The target is a bacteriocin immunity protein from Companilactobacillus, one of a class of proteins that protect bacteria from their own antimicrobial peptides.

Target sequence: MKMTDNTEAKKVLSELYTDINSDKEVDKDDYSKNLVLRTYNLLDKNYSFSYLFGRLKDDTQIARTLGVIKNGKDYEEKITYFAKGANYAIY

The starting design was a 65-residue minibinder: SEEEEEAPATEQDREIIAWLQEAYNELRNGESVDPIYFSMLQDVAKKQKNRRVKRLLAKVERLAA

Predicted starting complex, target first:
Amino acid sequence: MKMTDNTEAKKVLSELYTDINSDKEVDKDDYSKNLVLRTYNLLDKNYSFSYLFGRLKDDTQIARTLGVIKNGKDYEEKITYFAKGANYAIY
Amino acid sequence: SEEEEEAPATEQDREIIAWLQEAYNELRNGESVDPIYFSMLQDVAKKQKNRRVKRLLAKVERLAA
Repeated sequence: MKMTDNTEAKKVLSELYTDINSDKEVDKDDYSKNLVLRTYNLLDKNYSFSYLFGRLKDDTQIARTLGVIKNGKDYEEKITYFAKGANYAIY
Repeated sequence: SEEEEEAPATEQDREIIAWLQEAYNELRNGESVDPIYFSMLQDVAKKQKNRRVKRLLAKVERLAA
């Protein structure tokens, strides 16, 4: 059962949402914000990190958004790390 | 006068409605909703033109107040 491991992933996703929403070049990108929020919601729904973050990693619009925002490389590294199945879920 | 085409809720609208319903149920049950999540949900929902989204958001906000 996943208990506290989703907290770190939630922090990453909420920070990403905030940075997209506050960036003047991409603040109108409702698709990326909705996908981040969707992923945030799914963290509590018994999906693996490799699935959830793999989808984010492979999303073309997310990749473009990460290339624009200030902390994009940091988010890309974290998303890639989670997408490789580096989860600590206690199943 | 306006065409009353049954333009369905977009897939985006349907997802937002589901998220709002989930938040509503959590609040009704006395459970806490992550305030960061709730703020993001409010922001996304306010941008939608769908009237069902707007009504449900208002209900959720009233319950959260």

The site on the target was mostly helical. Tyr17, Leu37 and Tyr40 offered nonpolar surface, Asn21, Asn34 and Asn41 offered hydrogen-bonding groups, and Asp30, Lys33, Arg38 and Lys45 supplied charges. The binder met this surface with two helices and the loop between them.

All structures here were computed rather than measured, and every verdict on binding was likewise a prediction drawn from a modeled interface. Each candidate was made from the working design, the best one up to that point, and compared with it.

## Candidate 1: positions 40 and 44

The mutations p.Met40Phe/p.Val44Ile ranked lower than the starting design. In the binder's second helix, Met40 had rested against target Ser14, Tyr17, Leu37 and Tyr40, and Val44 against target Tyr17 and Leu37. Both replacements were hydrophobic but larger, so crowding was plausible, although no reliable pose emerged to confirm it.

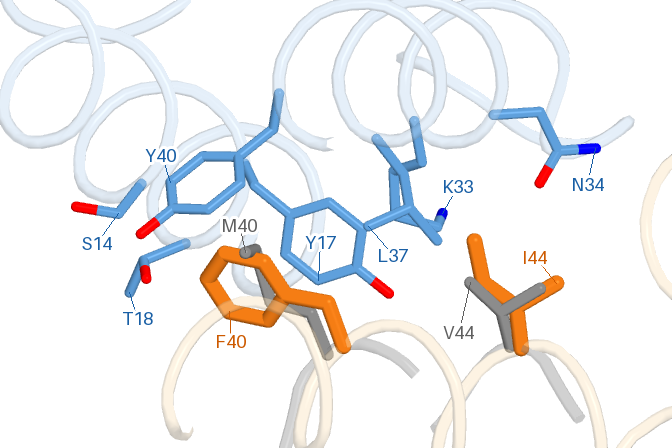
The p.Met40Phe/p.Val44Ile mutations near target Tyr17, Leu37 and Tyr40, with old side chains gray, new ones orange and target residues blue. These views use one predicted model apiece and draw its polar contacts as dashes; the text counts only contacts that most of the models share.

## Candidate 2: positions 34 and 43

Introducing p.Asp34Pro/p.Asp43Pro was computed to be unfavorable. Binder Asp34, in the loop, had hydrogen-bonded to target Tyr40, and binder Asp43 to target Tyr17. Proline's side chain can form neither bond, and at position 43 it may also have distorted the second helix. The variant could not be placed with confidence.

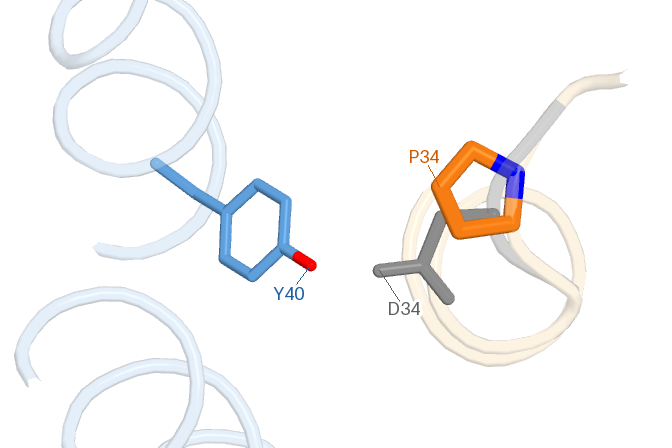
The p.Asp34Pro mutation beside target Tyr40, with the variant laid onto the earlier design's pose.

## Candidate 3: positions 43 and 44

With p.Asp43Phe/p.Val44Leu, the design ranked lower. Phenylalanine removed the group that had accepted a hydrogen bond from target Tyr17, while leucine enlarged a side chain already touching target Tyr17 and Leu37. The new contacts were uncertain, and either change could have been responsible.

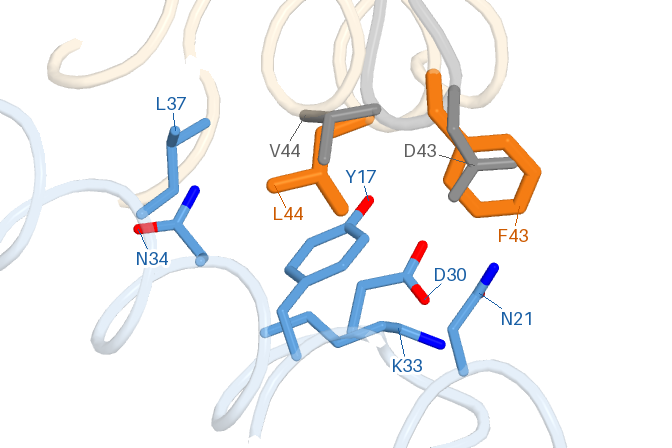
The p.Asp43Phe/p.Val44Leu mutations with target Tyr17, Asn21, Asn34 and Leu37.

## Candidate 4: positions 22 and 40

The pair p.Glu22Asp/p.Met40Phe was computed to be unfavorable. Glu22, in the binder's first helix, had formed a salt bridge with target Lys45, and aspartate keeps that charge with less reach. Phenylalanine again put a rigid ring where flexible methionine had lain. No dependable structure showed which mattered.

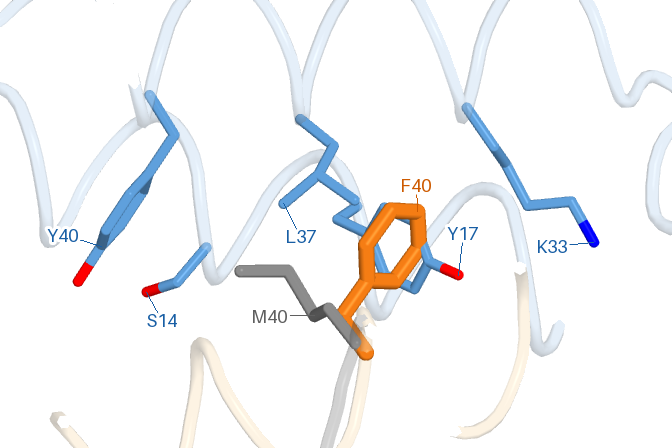
The p.Met40Phe mutation, overlaid on the earlier design's pose, among target Tyr17, Leu37 and Tyr40.

## Candidate 5: positions 22 and 36

The candidate carrying p.Glu22Trp/p.Ile36Thr ranked lower. Tryptophan could not keep the salt bridge to target Lys45, whereas binder Ile36 had only grazed target Ser14. The lost charge was one possible cause and threonine's weaker preference for helices another, but the binding geometry remained unresolved.

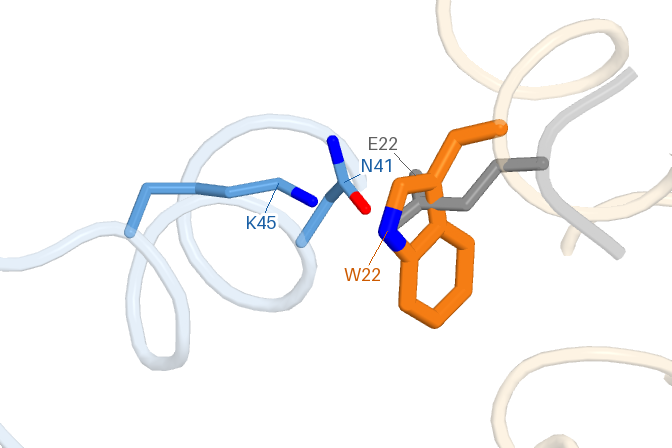
The p.Glu22Trp mutation near target Asn41 and Lys45.

## Candidate 6: positions 41 and 43

Combining p.Leu41Val/p.Asp43Ser was computed to be unfavorable. Binder Leu41 had leaned on target Leu37, and binder Asp43 had bonded to target Tyr17. The shorter replacements may have fallen short of these partners, though the variant's placement was too doubtful to tell.

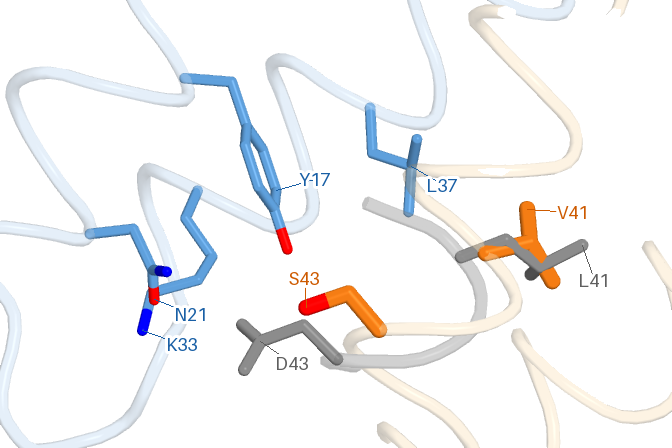
The p.Leu41Val/p.Asp43Ser mutations with target Tyr17, Asn21 and Leu37.

## Candidate 7: positions 19 and 43

The mutations p.Trp19Ser/p.Asp43Thr left the ranking about unchanged and were not carried forward. Trp19, in the binder's first helix, had covered target Leu37 and Arg38, whereas serine found no steady partner. Binder Thr43 only brushed target Tyr17 and Asn21, and binder Val44 lost touch with target Leu37.

In exchange, binder Gln12 reached target Asp30, and binder Glu26 formed a salt bridge with target Lys45. These gains may have offset the losses, and the large tryptophan ring appeared dispensable.

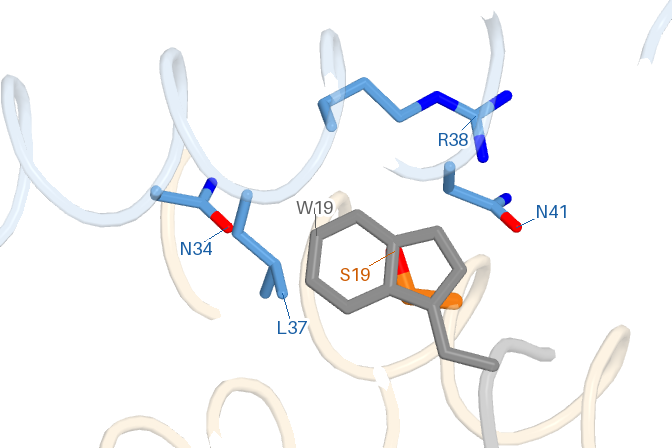
The p.Trp19Ser mutation facing target Asn34, Leu37, Arg38 and Asn41.

## Candidate 8: positions 37 and 40

After p.Tyr37His/p.Met40Val, the design ranked lower. Both original side chains had pressed from the second helix onto target Leu37 and Tyr40. A smaller, more polar ring and a short, branched valine probably covered that patch less well, although no trustworthy pose was obtained.

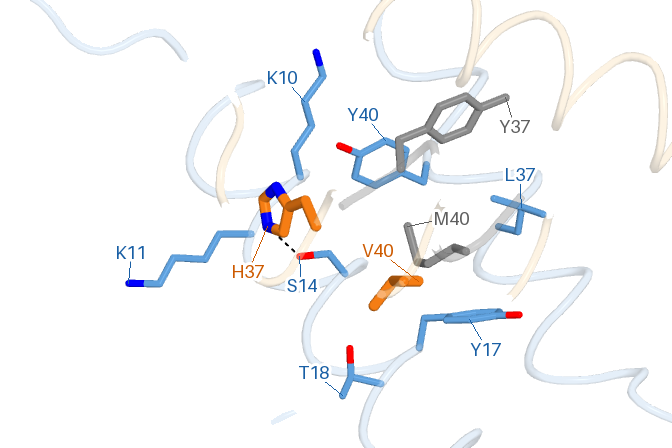
The p.Tyr37His/p.Met40Val mutations near target Ser14, Tyr17, Leu37 and Tyr40.

## Candidate 9: positions 12 and 47

The combination p.Gln12Thr/p.Lys47Tyr was computed to be unfavorable. Binder Gln12 had hydrogen-bonded to target Asn34, and binder Lys47 had paired with target Asp30 while lying near the like charge of target Lys33. Removing that possible repulsion also meant giving up the salt bridge. The resulting contacts could not be established.

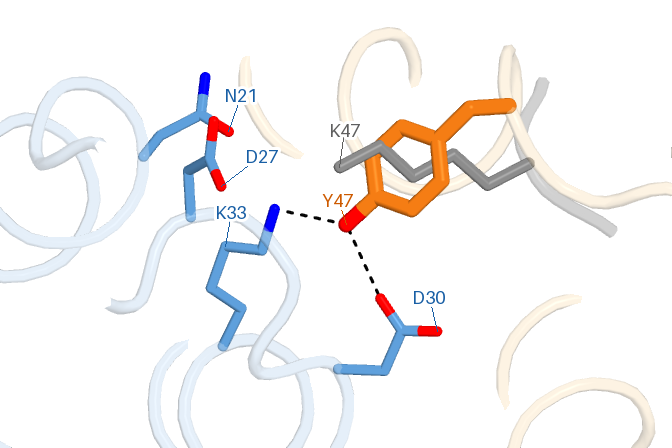
The p.Lys47Tyr mutation with target Asn21, Asp30 and Lys33.

## Candidate 10: positions 19 and 37

With p.Trp19Leu/p.Tyr37Leu, the candidate ranked higher and became the working design. Binder Leu19 touched target Leu37 and Asn41, where tryptophan had touched Leu37 and Arg38. Binder Leu37 kept the tyrosine's contacts with target Leu37 and Tyr40 and added Asn41, while binder Met40 drew away from target Ser14. The leucines may have fitted more snugly against the target helix, but neither could be credited alone.

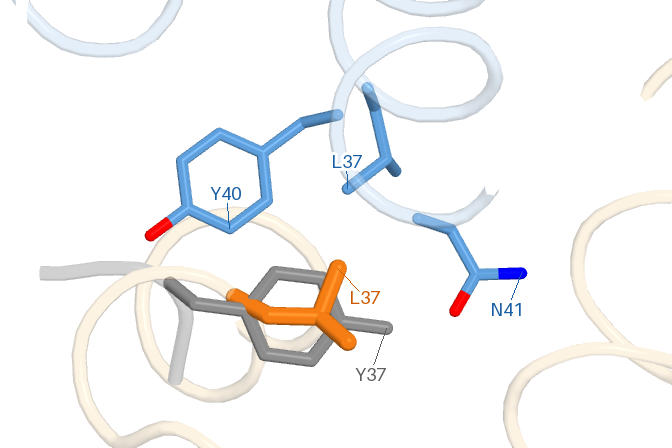
The binder's p.Tyr37Leu mutation against target Leu37, Tyr40 and Asn41.

## Candidate 11: positions 22 and 37

Adding p.Glu22Asp/p.Leu37Gln was computed to be strongly unfavorable. In the working design, binder Glu22 both hydrogen-bonded to target Asn41 and paired with target Lys45. Shortening it may have strained those links, while glutamine put a polar group where leucine had met target Leu37 and Tyr40. No convincing pose resulted.

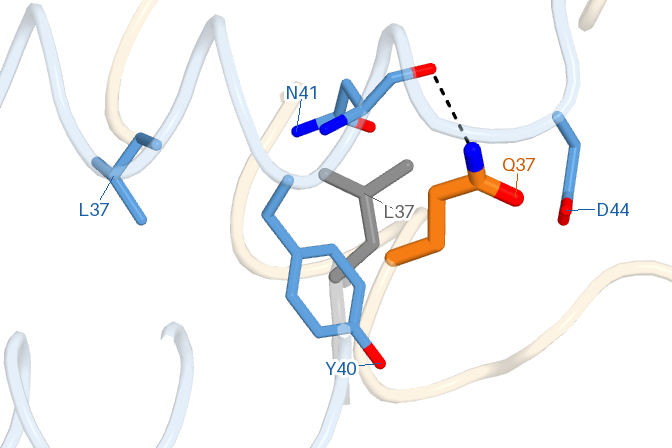
The binder's p.Leu37Gln mutation near target Leu37, Tyr40, Asn41 and Asp44.

## Candidate 12: positions 22 and 37

The pair p.Glu22Met/p.Leu37Phe ranked far lower. Methionine lacked the carboxylate that had engaged target Asn41 and Lys45. Since binder position 37 had held an aromatic ring at the start, that loss seemed the likelier cause, but the mutations were not separated and the pose was uncertain.

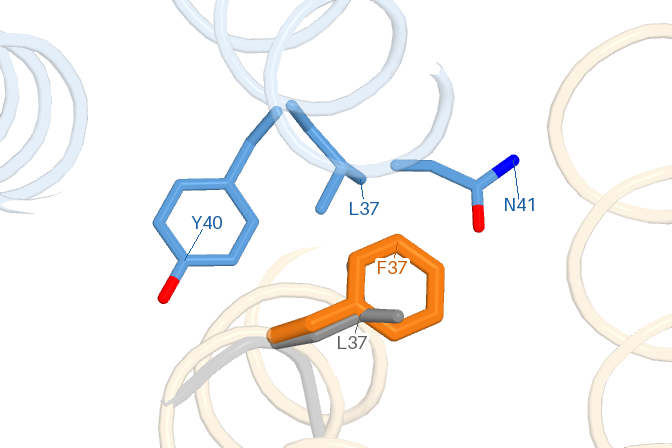
The binder's p.Leu37Phe mutation beside target Leu37, Tyr40 and Asn41.

## Candidate 13: positions 12 and 40

The mutations p.Gln12Arg/p.Met40Ile were computed to be highly unfavorable. Binder Gln12 had lain against target Asn34, and binder Met40 against target Tyr17, Leu37 and Tyr40. Arginine added length and charge, and isoleucine moved bulk toward the backbone. Either might have spoiled the fit, which could not be modeled reliably.

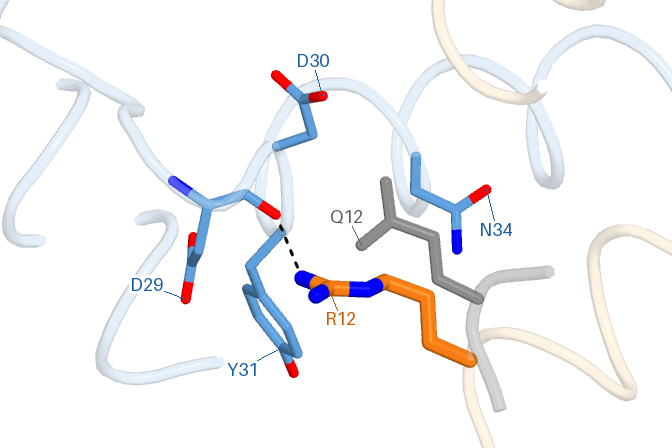
The p.Gln12Arg mutation with target Asp29, Asp30, Tyr31 and Asn34.

## Candidate 14: positions 22 and 41

Carrying p.Glu22Asp/p.Leu41Gln, the design ranked far lower. The acid serving target Asn41 and Lys45 was shortened, and a hydrophobic partner of target Leu37 became polar. Burying an amide without a hydrogen-bond partner is costly, but in the absence of a clear pose this was only a possible explanation.

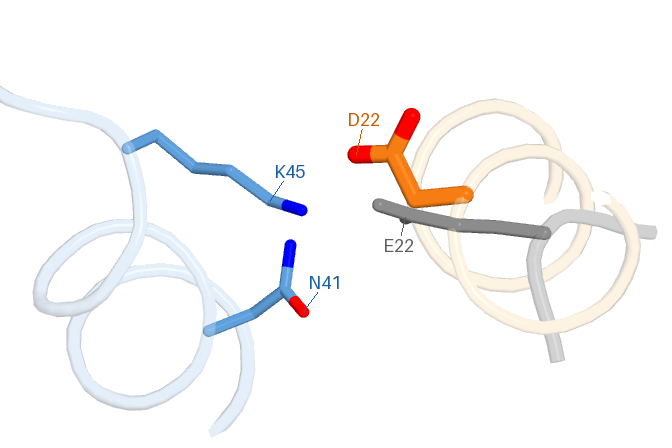
The p.Glu22Asp mutation near target Asn41 and Lys45.

## Candidate 15: positions 43 and 44

Introducing p.Asp43Met/p.Val44Met was computed to be strongly unfavorable. Binder Asp43 had hydrogen-bonded to target Tyr17 and Asn21, a role that suits methionine poorly. The second methionine may have overfilled valine's space beside target Tyr17 and Leu37, though where the variant sat was unclear.

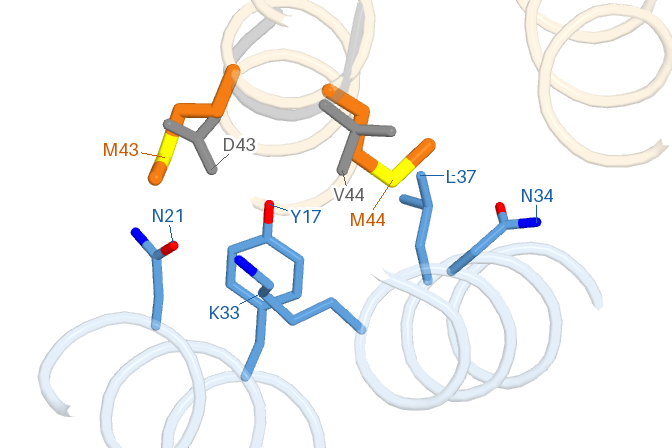
The p.Asp43Met/p.Val44Met mutations, laid onto the earlier design's pose, with target Tyr17, Asn21 and Leu37.

## Candidate 16: positions 40 and 47

The combination p.Met40Val/p.Lys47Glu ranked far lower. Binder Lys47 had hydrogen-bonded to target Asn21 close to target Lys33, so reversing its charge might have eased repulsion. Valine, however, lacked methionine's reach across target Tyr17, Leu37 and Tyr40. Lost packing may have outweighed any electrostatic gain, but the complex was too uncertain to show this.

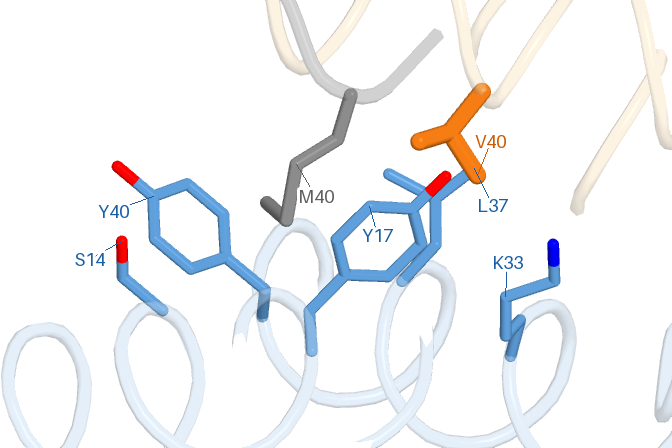
The p.Met40Val mutation among target Ser14, Tyr17, Leu37 and Tyr40.

## Candidate 17: positions 37 and 44

The pair p.Leu37Tyr/p.Val44Asn ranked far higher, and both mutations entered the working design. The restored binder Tyr37 touched target Leu37, Tyr40 and Asn41, as leucine had. Binder Asn44 gave up valine's contact with target Tyr17, stayed against target Leu37 and gained a hydrogen bond to target Asn34.

In the binder's first helix, Gln12 traded packing on target Asn34 for a hydrogen bond and reached target Tyr31, while Glu15 settled against target Asn34. Binder Leu19 lost target Asn41, and binder Glu22 lost its bridge to target Lys45. A better polar network around target Asn34 plausibly explained the gain, although the two mutations were tested together.

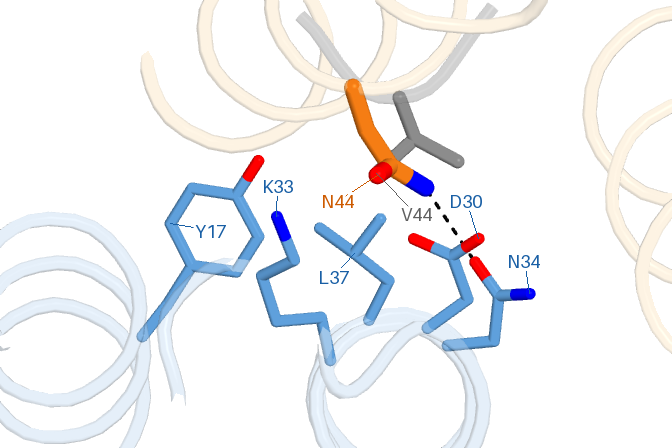
The p.Val44Asn mutation with target Tyr17, Asn34 and Leu37.

## Candidate 18: positions 15 and 44

Adding p.Glu15Asp/p.Asn44Thr was computed to be unfavorable. Binder Asp15 kept the salt bridge to target Arg38 but rested on that residue instead of Asn34. Binder Thr44 still touched target Leu37, yet its hydrogen bond went to Tyr17 instead of Asn34.

Binder Gln12 also lost target Tyr31. Binder Leu19 and Glu22 regained target Asn41 and Lys45, respectively, without making up the difference, which suggested that the contacts around target Asn34 mattered more.

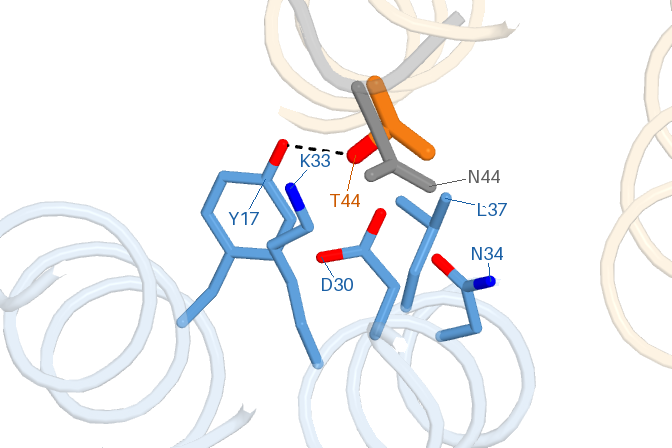
The p.Asn44Thr mutation near target Tyr17, Asn34 and Leu37.

## Candidate 19: positions 15 and 43

With p.Glu15Tyr/p.Asp43His, the design ranked far lower. Binder Tyr15 lay against target Arg38, without glutamate's salt bridge or its contact with target Asn34. Binder His43 kept the hydrogen bond to target Tyr17 but merely touched Asn21, and binder Gln48 lost its bond to target Asp30. These polar losses apparently outweighed the restored bridge from binder Glu22 to target Lys45.

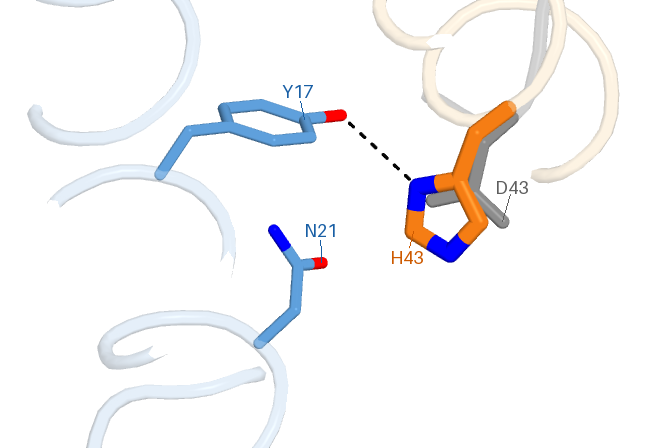
The p.Asp43His mutation beside target Tyr17 and Asn21.

## The final design and what the predictions favored

The best design overall was candidate 17: SEEEEEAPATEQDREIIALLQEAYNELRNGESVDPIYFSMLQDNAKKQKNRRVKRLLAKVERLAA

It ranked far higher than the start, and its interface was predicted with confidence. Because position 37 had returned to tyrosine, the net change was just p.Trp19Leu/p.Val44Asn.

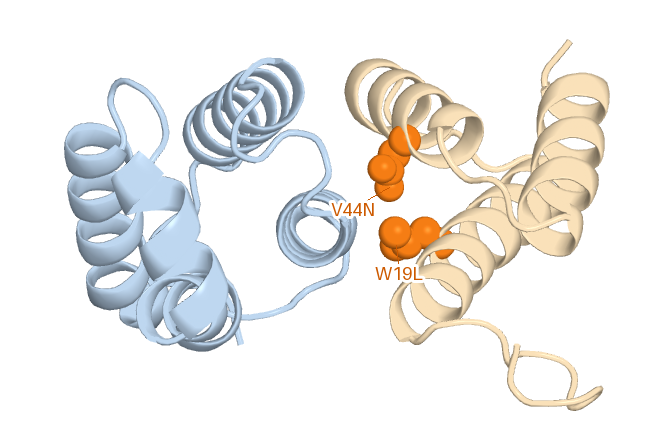
The final complex, with the target pale blue, the binder pale orange and side chains that differ from the start as orange spheres.

The predictions favored a hydrophobic center on the binder's second helix, with flexible Met40 spanning target Ser14, Tyr17, Leu37 and Tyr40, and tyrosine or leucine at binder position 37 covering target Leu37 and Tyr40. Leucine sufficed at binder position 19, finally resting on target Arg38.

Around that center, they favored polar side chains long enough to meet their partners. Binder Gln12 and Asn44 hydrogen-bonded to target Asn34, binder Asp43 to target Tyr17 and Asn21, and binder Gln48 to target Asp30. The binder's acids matched the target's positive charges: Glu15 and Glu22 met Arg38, Glu26 met Lys45, and Asp34 met Lys10.

Candidates ranked lower whenever they replaced binder Met40, Glu22, Glu15, Gln12 or Leu41, put a larger hydrophobic residue at position 44, or introduced prolines. Those mutations all came in pairs, so each was a reason for caution rather than a proven individual cause. Overall, the predictions favored preserving the nonpolar center and satisfying the polar groups around it over adding hydrophobic bulk.